Mutating a minibinder against a Rotaria DUF4440 domain-containing protein

The target was a DUF4440 domain-containing protein from Rotaria.

Target sequence: MAETHKKIVQQFVQALDAHHLHDLDNVLEHYVEKIEHSDIVFKNIDEAREYYFKEHQAHPSAEWKIIEFQQDDQYNDTLTARVSYNHHIYHTTYTFSSGGKIEKIHSVPEHHHNT

Starting binder sequence: NPPPPAAERIARARGMSRDELLAELRAAAMEFARLPNLTERDREFVEFLLENERRGGSYDTLLFLVEMGYRRIERKWRELAQ

Predicted structure:
Amino acid sequence: MAETHKKIVQQFVQALDAHHLHDLDNVLEHYVEKIEHSDIVFKNIDEAREYYFKEHQAHPSAEWKIIEFQQDDQYNDTLTARVSYNHHIYHTTYTFSSGGKIEKIHSVPEHHHNT
Amino acid sequence: NPPPPAAERIARARGMSRDELLAELRAAAMEFARLPNLTERDREFVEFLLENERRGGSYDTLLFLVEMGYRRIERKWRELAQ
């Protein structure tokens, strides 16, 4: 189960990096929801494809990479990872459905503050 | 009248030329825009398709955009039927 969570997130991030947005059905539930910080970014897989298409248009050379996997919580069906995109690192929590696909994505950018 | 299934429309779009895809992109945007009860997100989607029709793009990009249009039309019809 832990290997399955990591494998699905690896496949998802690889699909984003390769711009294979038709393949998202393999890893995302149709009702997938993404929240960035506190804002709902998309609420289903059609909106997800639109969102990632727009991101690619805006940043065509940006890479999606998993920096490291962090917490894998088998009891809550969540996996946390640090994911790199467009020169930023995001703390990302993936919630899995009973069917083993991603149903929720919550990301928060890492911030460095200095005066 | 409900539209044909998105999968059938997508299959036919793959046989279109680039110029036909541009015309179809605009047609799909207008088809969606005429549906009742459009939300703000729905109107933003119409503008997104029309912006990309004006911008143009590669064959694969235009095909993907037309496919998105057909899927959103199909989804909206299902919502209206409920």
């Amino acid at each position: 189960m832990a290997e399955t969570h990591k494998k699905i997130v690896q496949q998802f991030v690889q699909a984003l990096d390769a711009h294979h947005l038709h393949d998202l059905d393999n890893v995302l539930e149709h009702y997938v929801e993404k929240i960035e910080h506190s804002d709902i970014v998309f609420k289903n897989i059609d909106e997800a494809r639109e969102y990632y298409f727009k991101e690619h248009q805006a940043h065509p050379s940006a890479e999606w990479k998993i920096i490291e996997f962090q917490q894998d919580d088998q009891y809550n069906d969540t996996l946390t990872a640090r994911v790199s995109y467009n020169h930023h690192i995001y703390h990302t929590t993936y919630t899995f459905s009973s069917g083993g696909k991603i149903e929720k994505i919550h990301s928060v950018p890492e911030h460095h503050h200095n005066t | 009248n409900p539209p044909p299934p998105a999968a059938e429309r997508i299959a036919r779009a793959r046989g279109m030329s680039r110029d036909e895809l541009l015309a179809e992109l605009r047609a799909a945007a207008m088809e969606f825009a005429r549906l009742p009860n459009l939300t703000e997100r729905d109107r933003e989607f119409v503008e997104f398709l029309l912006e990309n029709e004006r911008r143009g793009g590669s064959y694969d990009t235009l095909l993907f955009l037309v496919e998105m249009g057909y899927r959103r039309i199909e989804r909206k019809w299902r919502e209206l039927a409920q």

All structures and changes in binding described here came from computation rather than from measurement.

The first variant carried F48Y, and its predicted binding was sharply reduced relative to the starting design, which served as the template. Binder Phe48, on helix 3, had rested against target Phe53 and Lys54. Tyrosine keeps the ring and adds a hydroxyl at its tip, so the loss suggested that the site had little room for the extra atom, or no partner to repay burying a polar group. The variant could not be placed reliably on the target, so neither explanation could be checked. Phe48 was kept.

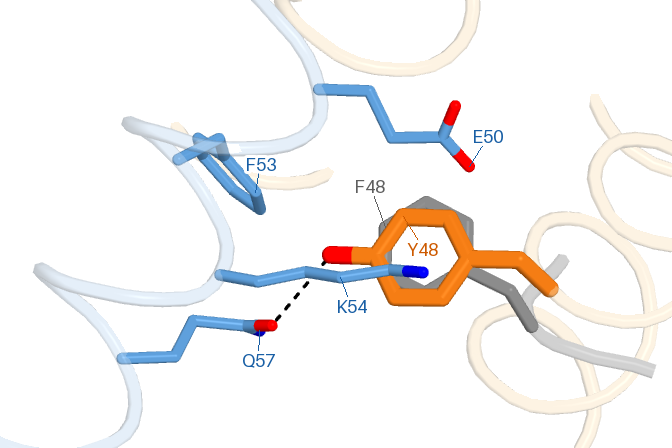
F48Y beside target Glu50, Phe53, Lys54 and Gln57, with the old side chain in gray, the new one in orange and the target's residues in blue. Dashes in these pictures mark polar contacts in a single prediction; a bond that most other predictions lack is treated as absent in the text.

Next came F45L, one turn earlier on the same helix, which also greatly reduced predicted binding. In the template, binder Phe45 lay against target Glu50. Leucine is still hydrophobic, but it is smaller and lacks a flat face, and it may have covered the glutamate's carbon atoms less well. No dependable bound structure emerged to show its contacts, and the mutation was dropped.

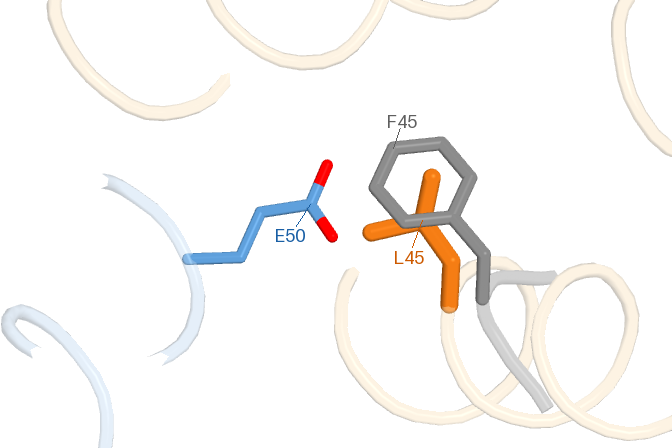
F45L shown with target Glu50.

With R75E, on binder helix 4, predicted binding was reduced. Arg75 had touched target Asn44, in a loop, and formed a salt bridge with target Asp46. The variant's binding geometry was uncertain, but a glutamate in the same place would trade that attraction for two neighboring negative charges, a likely reason for the loss. The template kept its arginine.

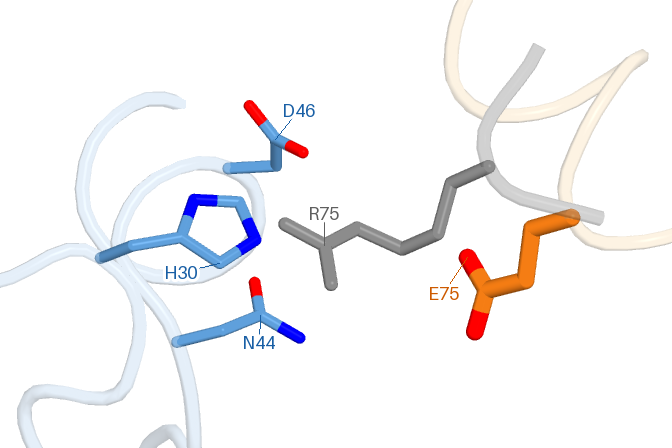
R75E near target His30, Asn44 and Asp46.

R55Y, F64W and R72Y were then made together, and predicted binding fell far below that of the template. Binder Arg55 had hydrogen-bonded to target Gln57, while binder Phe64 sat among target Leu21, His22, Arg49 and Phe53. Binder Arg72 had both leaned on target Glu50 and paired with its charge. The variant thus removed two positive charges and enlarged a ring that already had several close neighbors. Crowding or lost polar contacts could have been responsible, but with three simultaneous mutations and no trustworthy model of the complex, none could be singled out. The set was discarded.

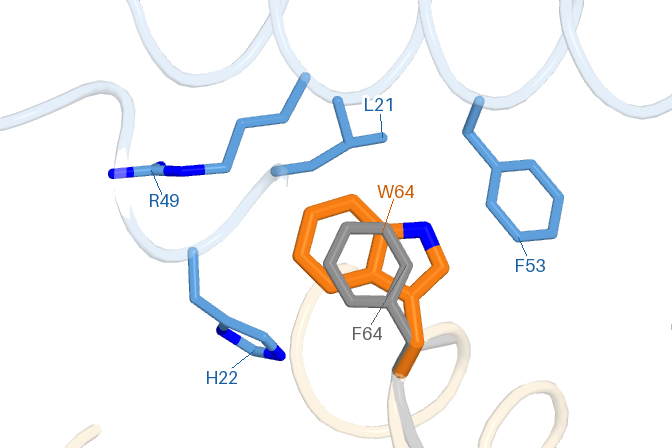
F64W among target Leu21, His22, Arg49 and Phe53, with the variant superimposed on the template's bound position.

N52Y reduced predicted binding. Asn52, on binder helix 3, had made a hydrogen bond to target Gln57. Tyrosine can also form hydrogen bonds, but it holds its hydroxyl much farther out on a rigid ring, and it probably could not stand in for the small amide. Its actual contacts could not be assigned with confidence, and the starting design remained the template.

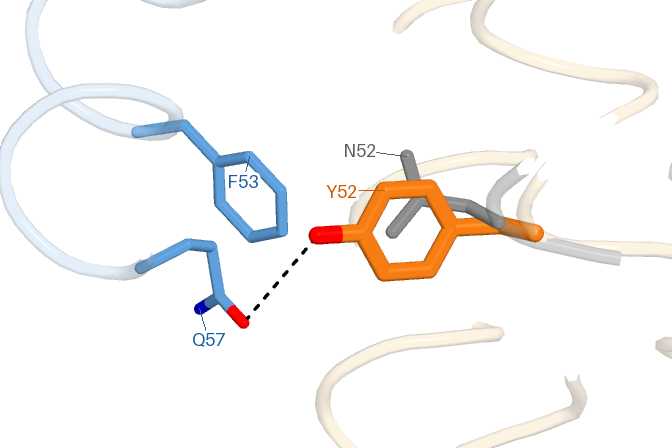
N52Y next to target Phe53 and Gln57.

The following variant, M68L on helix 4, showed improved predicted binding. Binder Met68 had contacted target Glu50 and Phe53, whereas Leu68 lay against target Asp46 and Glu50. Nearby, binder Arg72 lost its close packing with target Glu50 but retained the salt bridge. The contacts alone did not make the gain obvious. One possibility was that leucine, branched and less flexible than methionine, fitted this stretch of the target helix while giving up less freedom of movement. The M68L variant became the template.

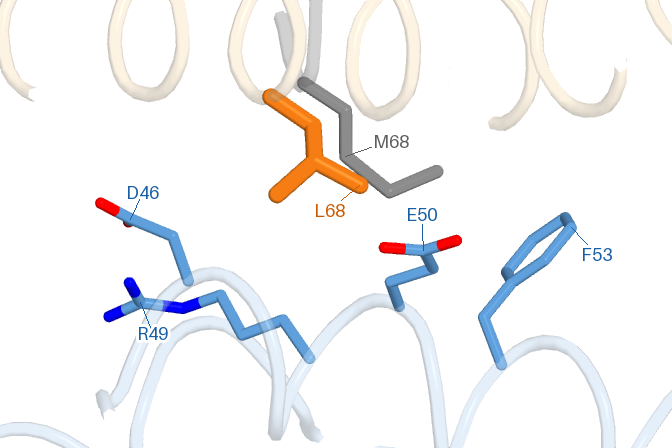
M68L with target Asp46, Arg49, Glu50 and Phe53.

When L65F was added to this template, predicted binding dropped steeply. Leu65, on helix 4, was one of several binder residues gathered around target Phe53. A second aromatic ring can pair well with a phenylalanine, but only if there is space, and here the larger side chain may have crowded a cluster that was already filled. The variant had no well-defined bound arrangement, and Leu65 stayed.

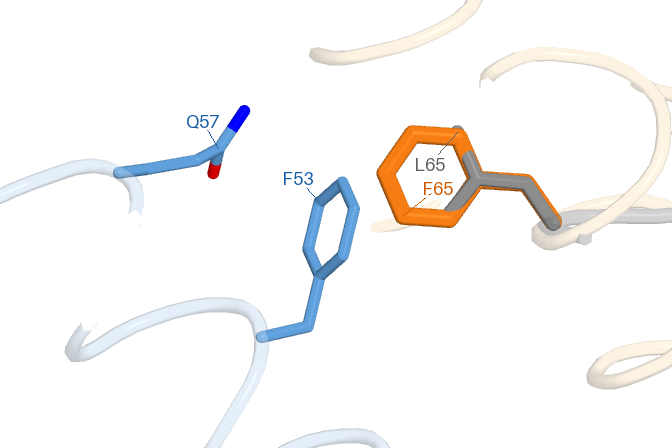
L65F near target Phe53 and Gln57, with the variant overlaid on the template's bound position.

The charge reversal R71E, also on helix 4, strongly reduced predicted binding. In the template, binder Arg71 rested on target Asp46 and lay close to the like charge of target Arg49. Glutamate might have relieved that repulsion, but it would also have brought a negative charge up against Asp46. Although the variant could not be positioned with any certainty, the outcome suggested that suiting the aspartate mattered more than avoiding the target's arginine. The mutation was not retained.

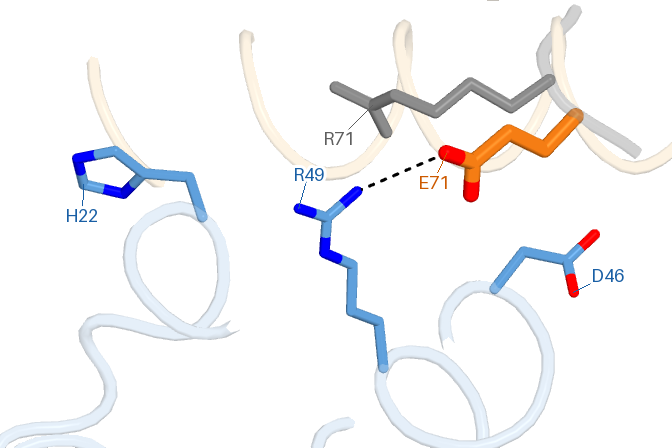
R71E alongside target His22, Asp46 and Arg49.

R72Y was then tried alone, and predicted binding was greatly improved. Binder Arg72 had offered only its salt bridge to target Glu50. Tyr72 kept a polar link to that residue through a hydrogen bond, and it also lay against target Asp46 and Glu47. The broader contact was the probable source of the gain, since acidic residues have carbon surfaces that a ring can cover. The same mutation had been part of the earlier triple variant, whose loss therefore seemed more likely to reflect R55Y, F64W or the absence of Leu68. The template now carried M68L and R72Y.

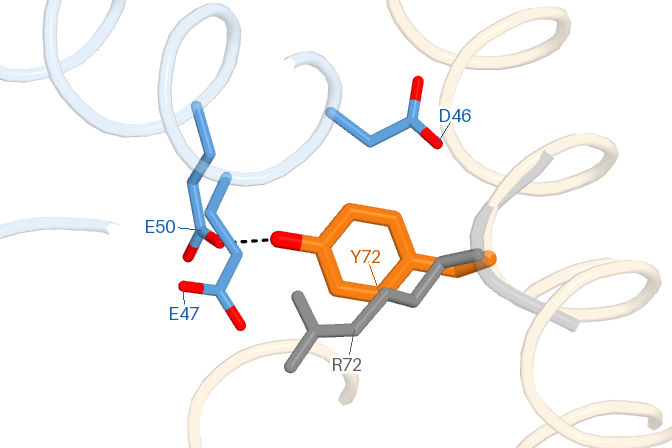
R72Y facing target Asp46, Glu47 and Glu50.

L68S produced a large reduction in predicted binding. Binder Leu68 had been in contact with target Asp46 and Glu50, and no reliable placement was found for the serine variant. A small polar residue might seem suited to two acidic neighbors, but serine would probably leave a gap between the helices. With leucine favored over both methionine and serine, the position appeared to need nonpolar bulk of a compact shape. Leu68 was kept.

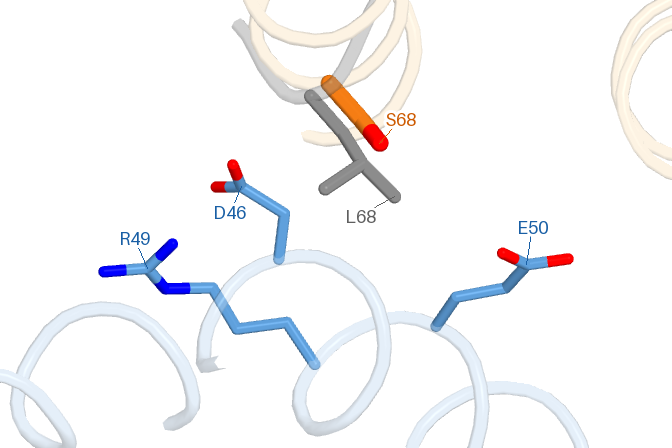
L68S shown with target Asp46, Arg49 and Glu50.

F45L was tested again, this time alongside Leu68 and Tyr72, and predicted binding was once more heavily reduced. Binder Phe45 had still been lying against target Glu50, and the leucine variant again gave no convincing complex. The changes on helix 4 had evidently not made leucine acceptable at this helix 3 position, and the template was left as it was.

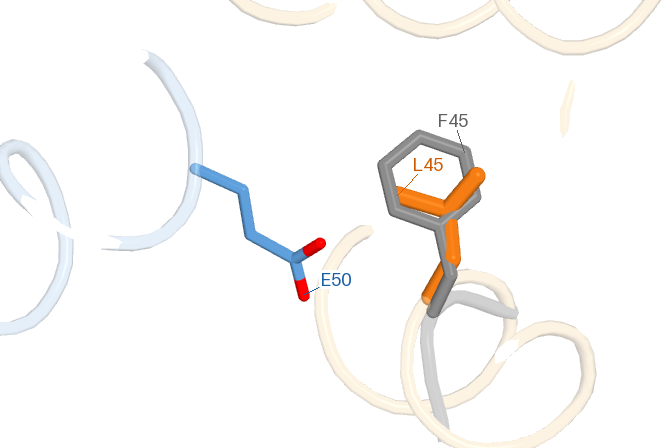
F45L beside target Glu50, with the variant superimposed on the template's bound position.

The next variant combined F45K, N52Q and S58D, and it improved predicted binding. Where binder Phe45 had touched target Glu50, Lys45 lay along target Glu47 and formed a salt bridge with it. Binder Gln52 preserved the hydrogen bond to target Gln57 and, being one carbon longer than asparagine, also reached target Phe53. Unlike the tyrosine tried there, it added length while keeping a flexible amide. Position 58, in a binder loop, made no consistent contact with the target as either serine or aspartate.

Other binder residues shifted too. Arg55 gained a hydrogen bond to target Gln57, a contact also seen in the starting design, and Arg71 gained a salt bridge with target Asp46. Arg41 lost its packing against target Glu47 and came near the like charge of target Lys43. The new contacts plausibly outweighed these costs, though the gain could not be assigned to any one mutation. All three were carried into the template.

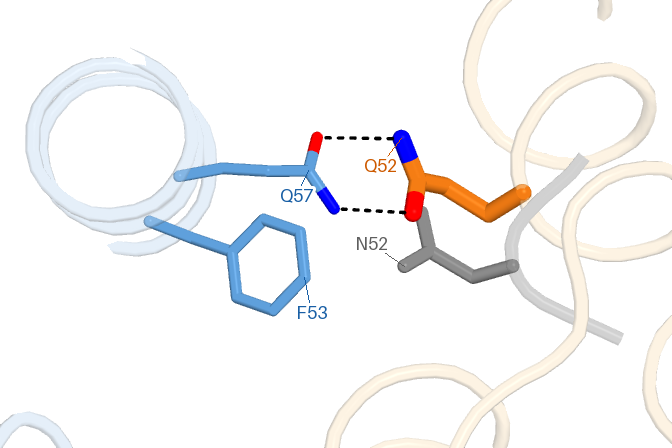
N52Q with target Phe53 and Gln57.

Predicted binding was much reduced by F48W. In the template, binder Phe48 was nestled against target Glu50, Phe53 and Lys54. The tryptophan variant could not be modelled on the target with confidence, but its result matched that of tyrosine at the same position. Both replacements are larger than phenylalanine and both add a polar group, so the site seemed to favor the size and plain hydrocarbon character of the original ring. Phe48 remained.

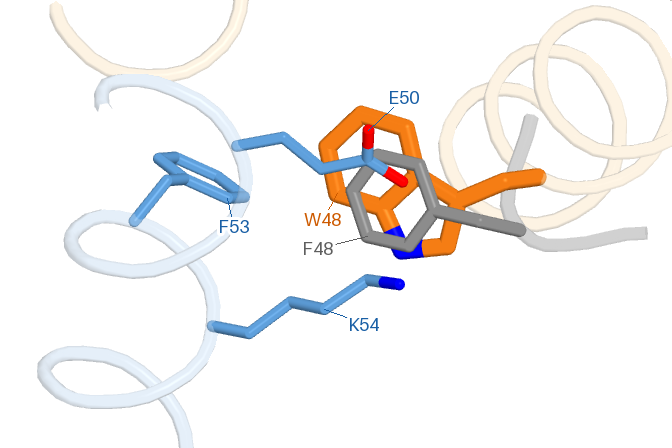
F48W next to target Glu50, Phe53 and Lys54.

K45A left predicted binding essentially unchanged. The packing and salt bridge between binder Lys45 and target Glu47 disappeared, and Ala45 only grazed target Glu50. Binder Arg41 now lay against Glu47, formed a salt bridge with Glu50 and was no longer close to target Lys43, while binder Arg71 lost its salt bridge with target Asp46. Arg41 may therefore have compensated for the missing lysine.

This result also showed that position 45 needed neither a ring nor a charge, at least in this template. Lost bulk alone was thus a poor explanation for the two F45L results. Leucine's branched shape may have been awkward there, or the accompanying mutations may have made the site more tolerant, but the contacts did not settle the matter. The template kept Lys45.

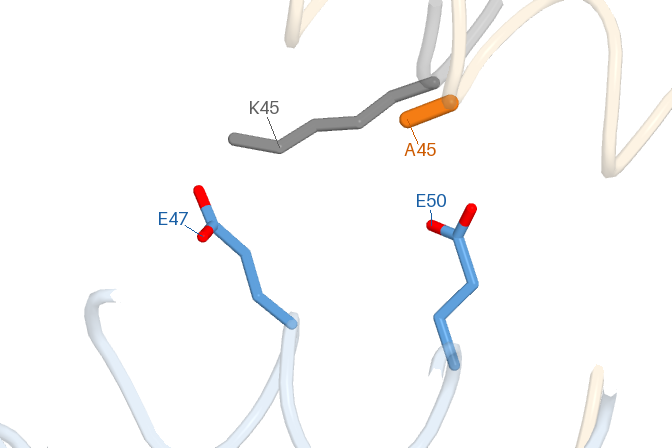
K45A near target Glu47 and Glu50.

For R71I, predicted binding was far weaker than for the template. Binder Arg71 had both packed against target Asp46 and formed a salt bridge with it, despite the nearby target Arg49. Isoleucine is shorter and uncharged, and the variant's position on the target was unresolved. Since glutamate and isoleucine each removed the like-charge pairing and each fared badly, arginine's reach and positive charge near Asp46 appeared to be worth the repulsion. Arg71 was retained.

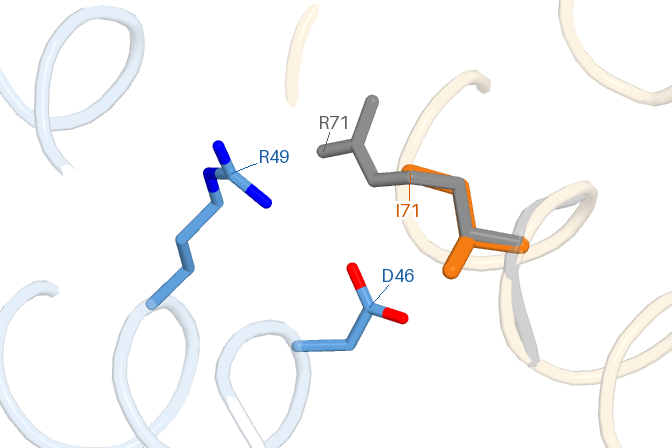
R71I beside target Asp46 and Arg49, with the variant overlaid on the template's bound position.

E44A, on binder helix 3, reduced predicted binding by a wide margin. Glu44 had made no persistent contact with the target, and the alanine variant yielded no reliable complex, so the interface contacts did not explain the loss. The glutamate might have helped to hold the binder's own helices or side chains in place, but that was conjecture. The mutation was not adopted.

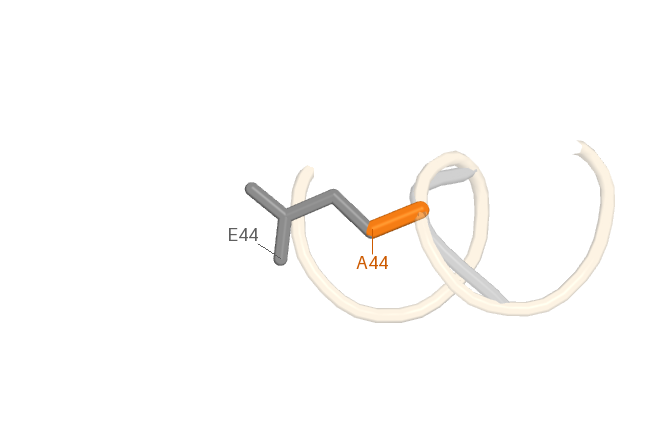
E44A with the variant superimposed on the template's bound position and no target residue near enough to be drawn.

The best design overall was the template carrying F45K, N52Q, S58D, M68L and R72Y. Its predicted binding was greatly improved over that of the starting design, and its interface was modelled with confidence.

Final binder sequence: NPPPPAAERIARARGMSRDELLAELRAAAMEFARLPNLTERDREKVEFLLEQERRGGDYDTLLFLVELGYRYIERKWRELAQ

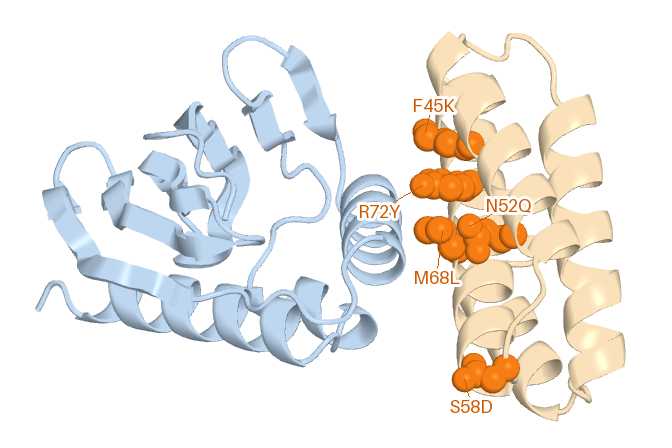
The whole final complex, with the target in pale blue, the binder in pale orange and the side chains that differ from the start as orange spheres.

Taken together, the predictions favored a binder whose helices 3 and 4 served two neighboring parts of the target. The first centered on target Phe53, which was surrounded by binder Phe48, Gln52, Thr61, Phe64 and Leu65. Phenylalanine was preferred at 48 and leucine at 65, and every variant that put a larger aromatic side chain into this cluster had reduced predicted binding, although F64W was never tested alone. At its edge, an amide at binder position 52 and arginine at 55 supplied hydrogen bonds to target Gln57.

The second part was the acidic stretch of target Asp46, Glu47 and Glu50, where the predictions favored close packing as well as opposite charge. That meant a compact hydrophobic leucine at binder position 68, arginines at 71 and 75 to pair with Asp46, and tyrosine at 72, which in the final model covered Asp46 and Glu47 and hydrogen-bonded to both Glu50 and the backbone of Asp46. Binder Arg41 added a salt bridge to target Glu47 and a hydrogen bond to the backbone of target Val41, while binder position 45 accepted lysine or alanine. Besides larger rings around target Phe53, the binder changes that the predictions disfavored were leucine at 45, serine at 68, glutamate or isoleucine at 71, glutamate at 75, and alanine in place of Glu44, even though that residue had no lasting contact with the target.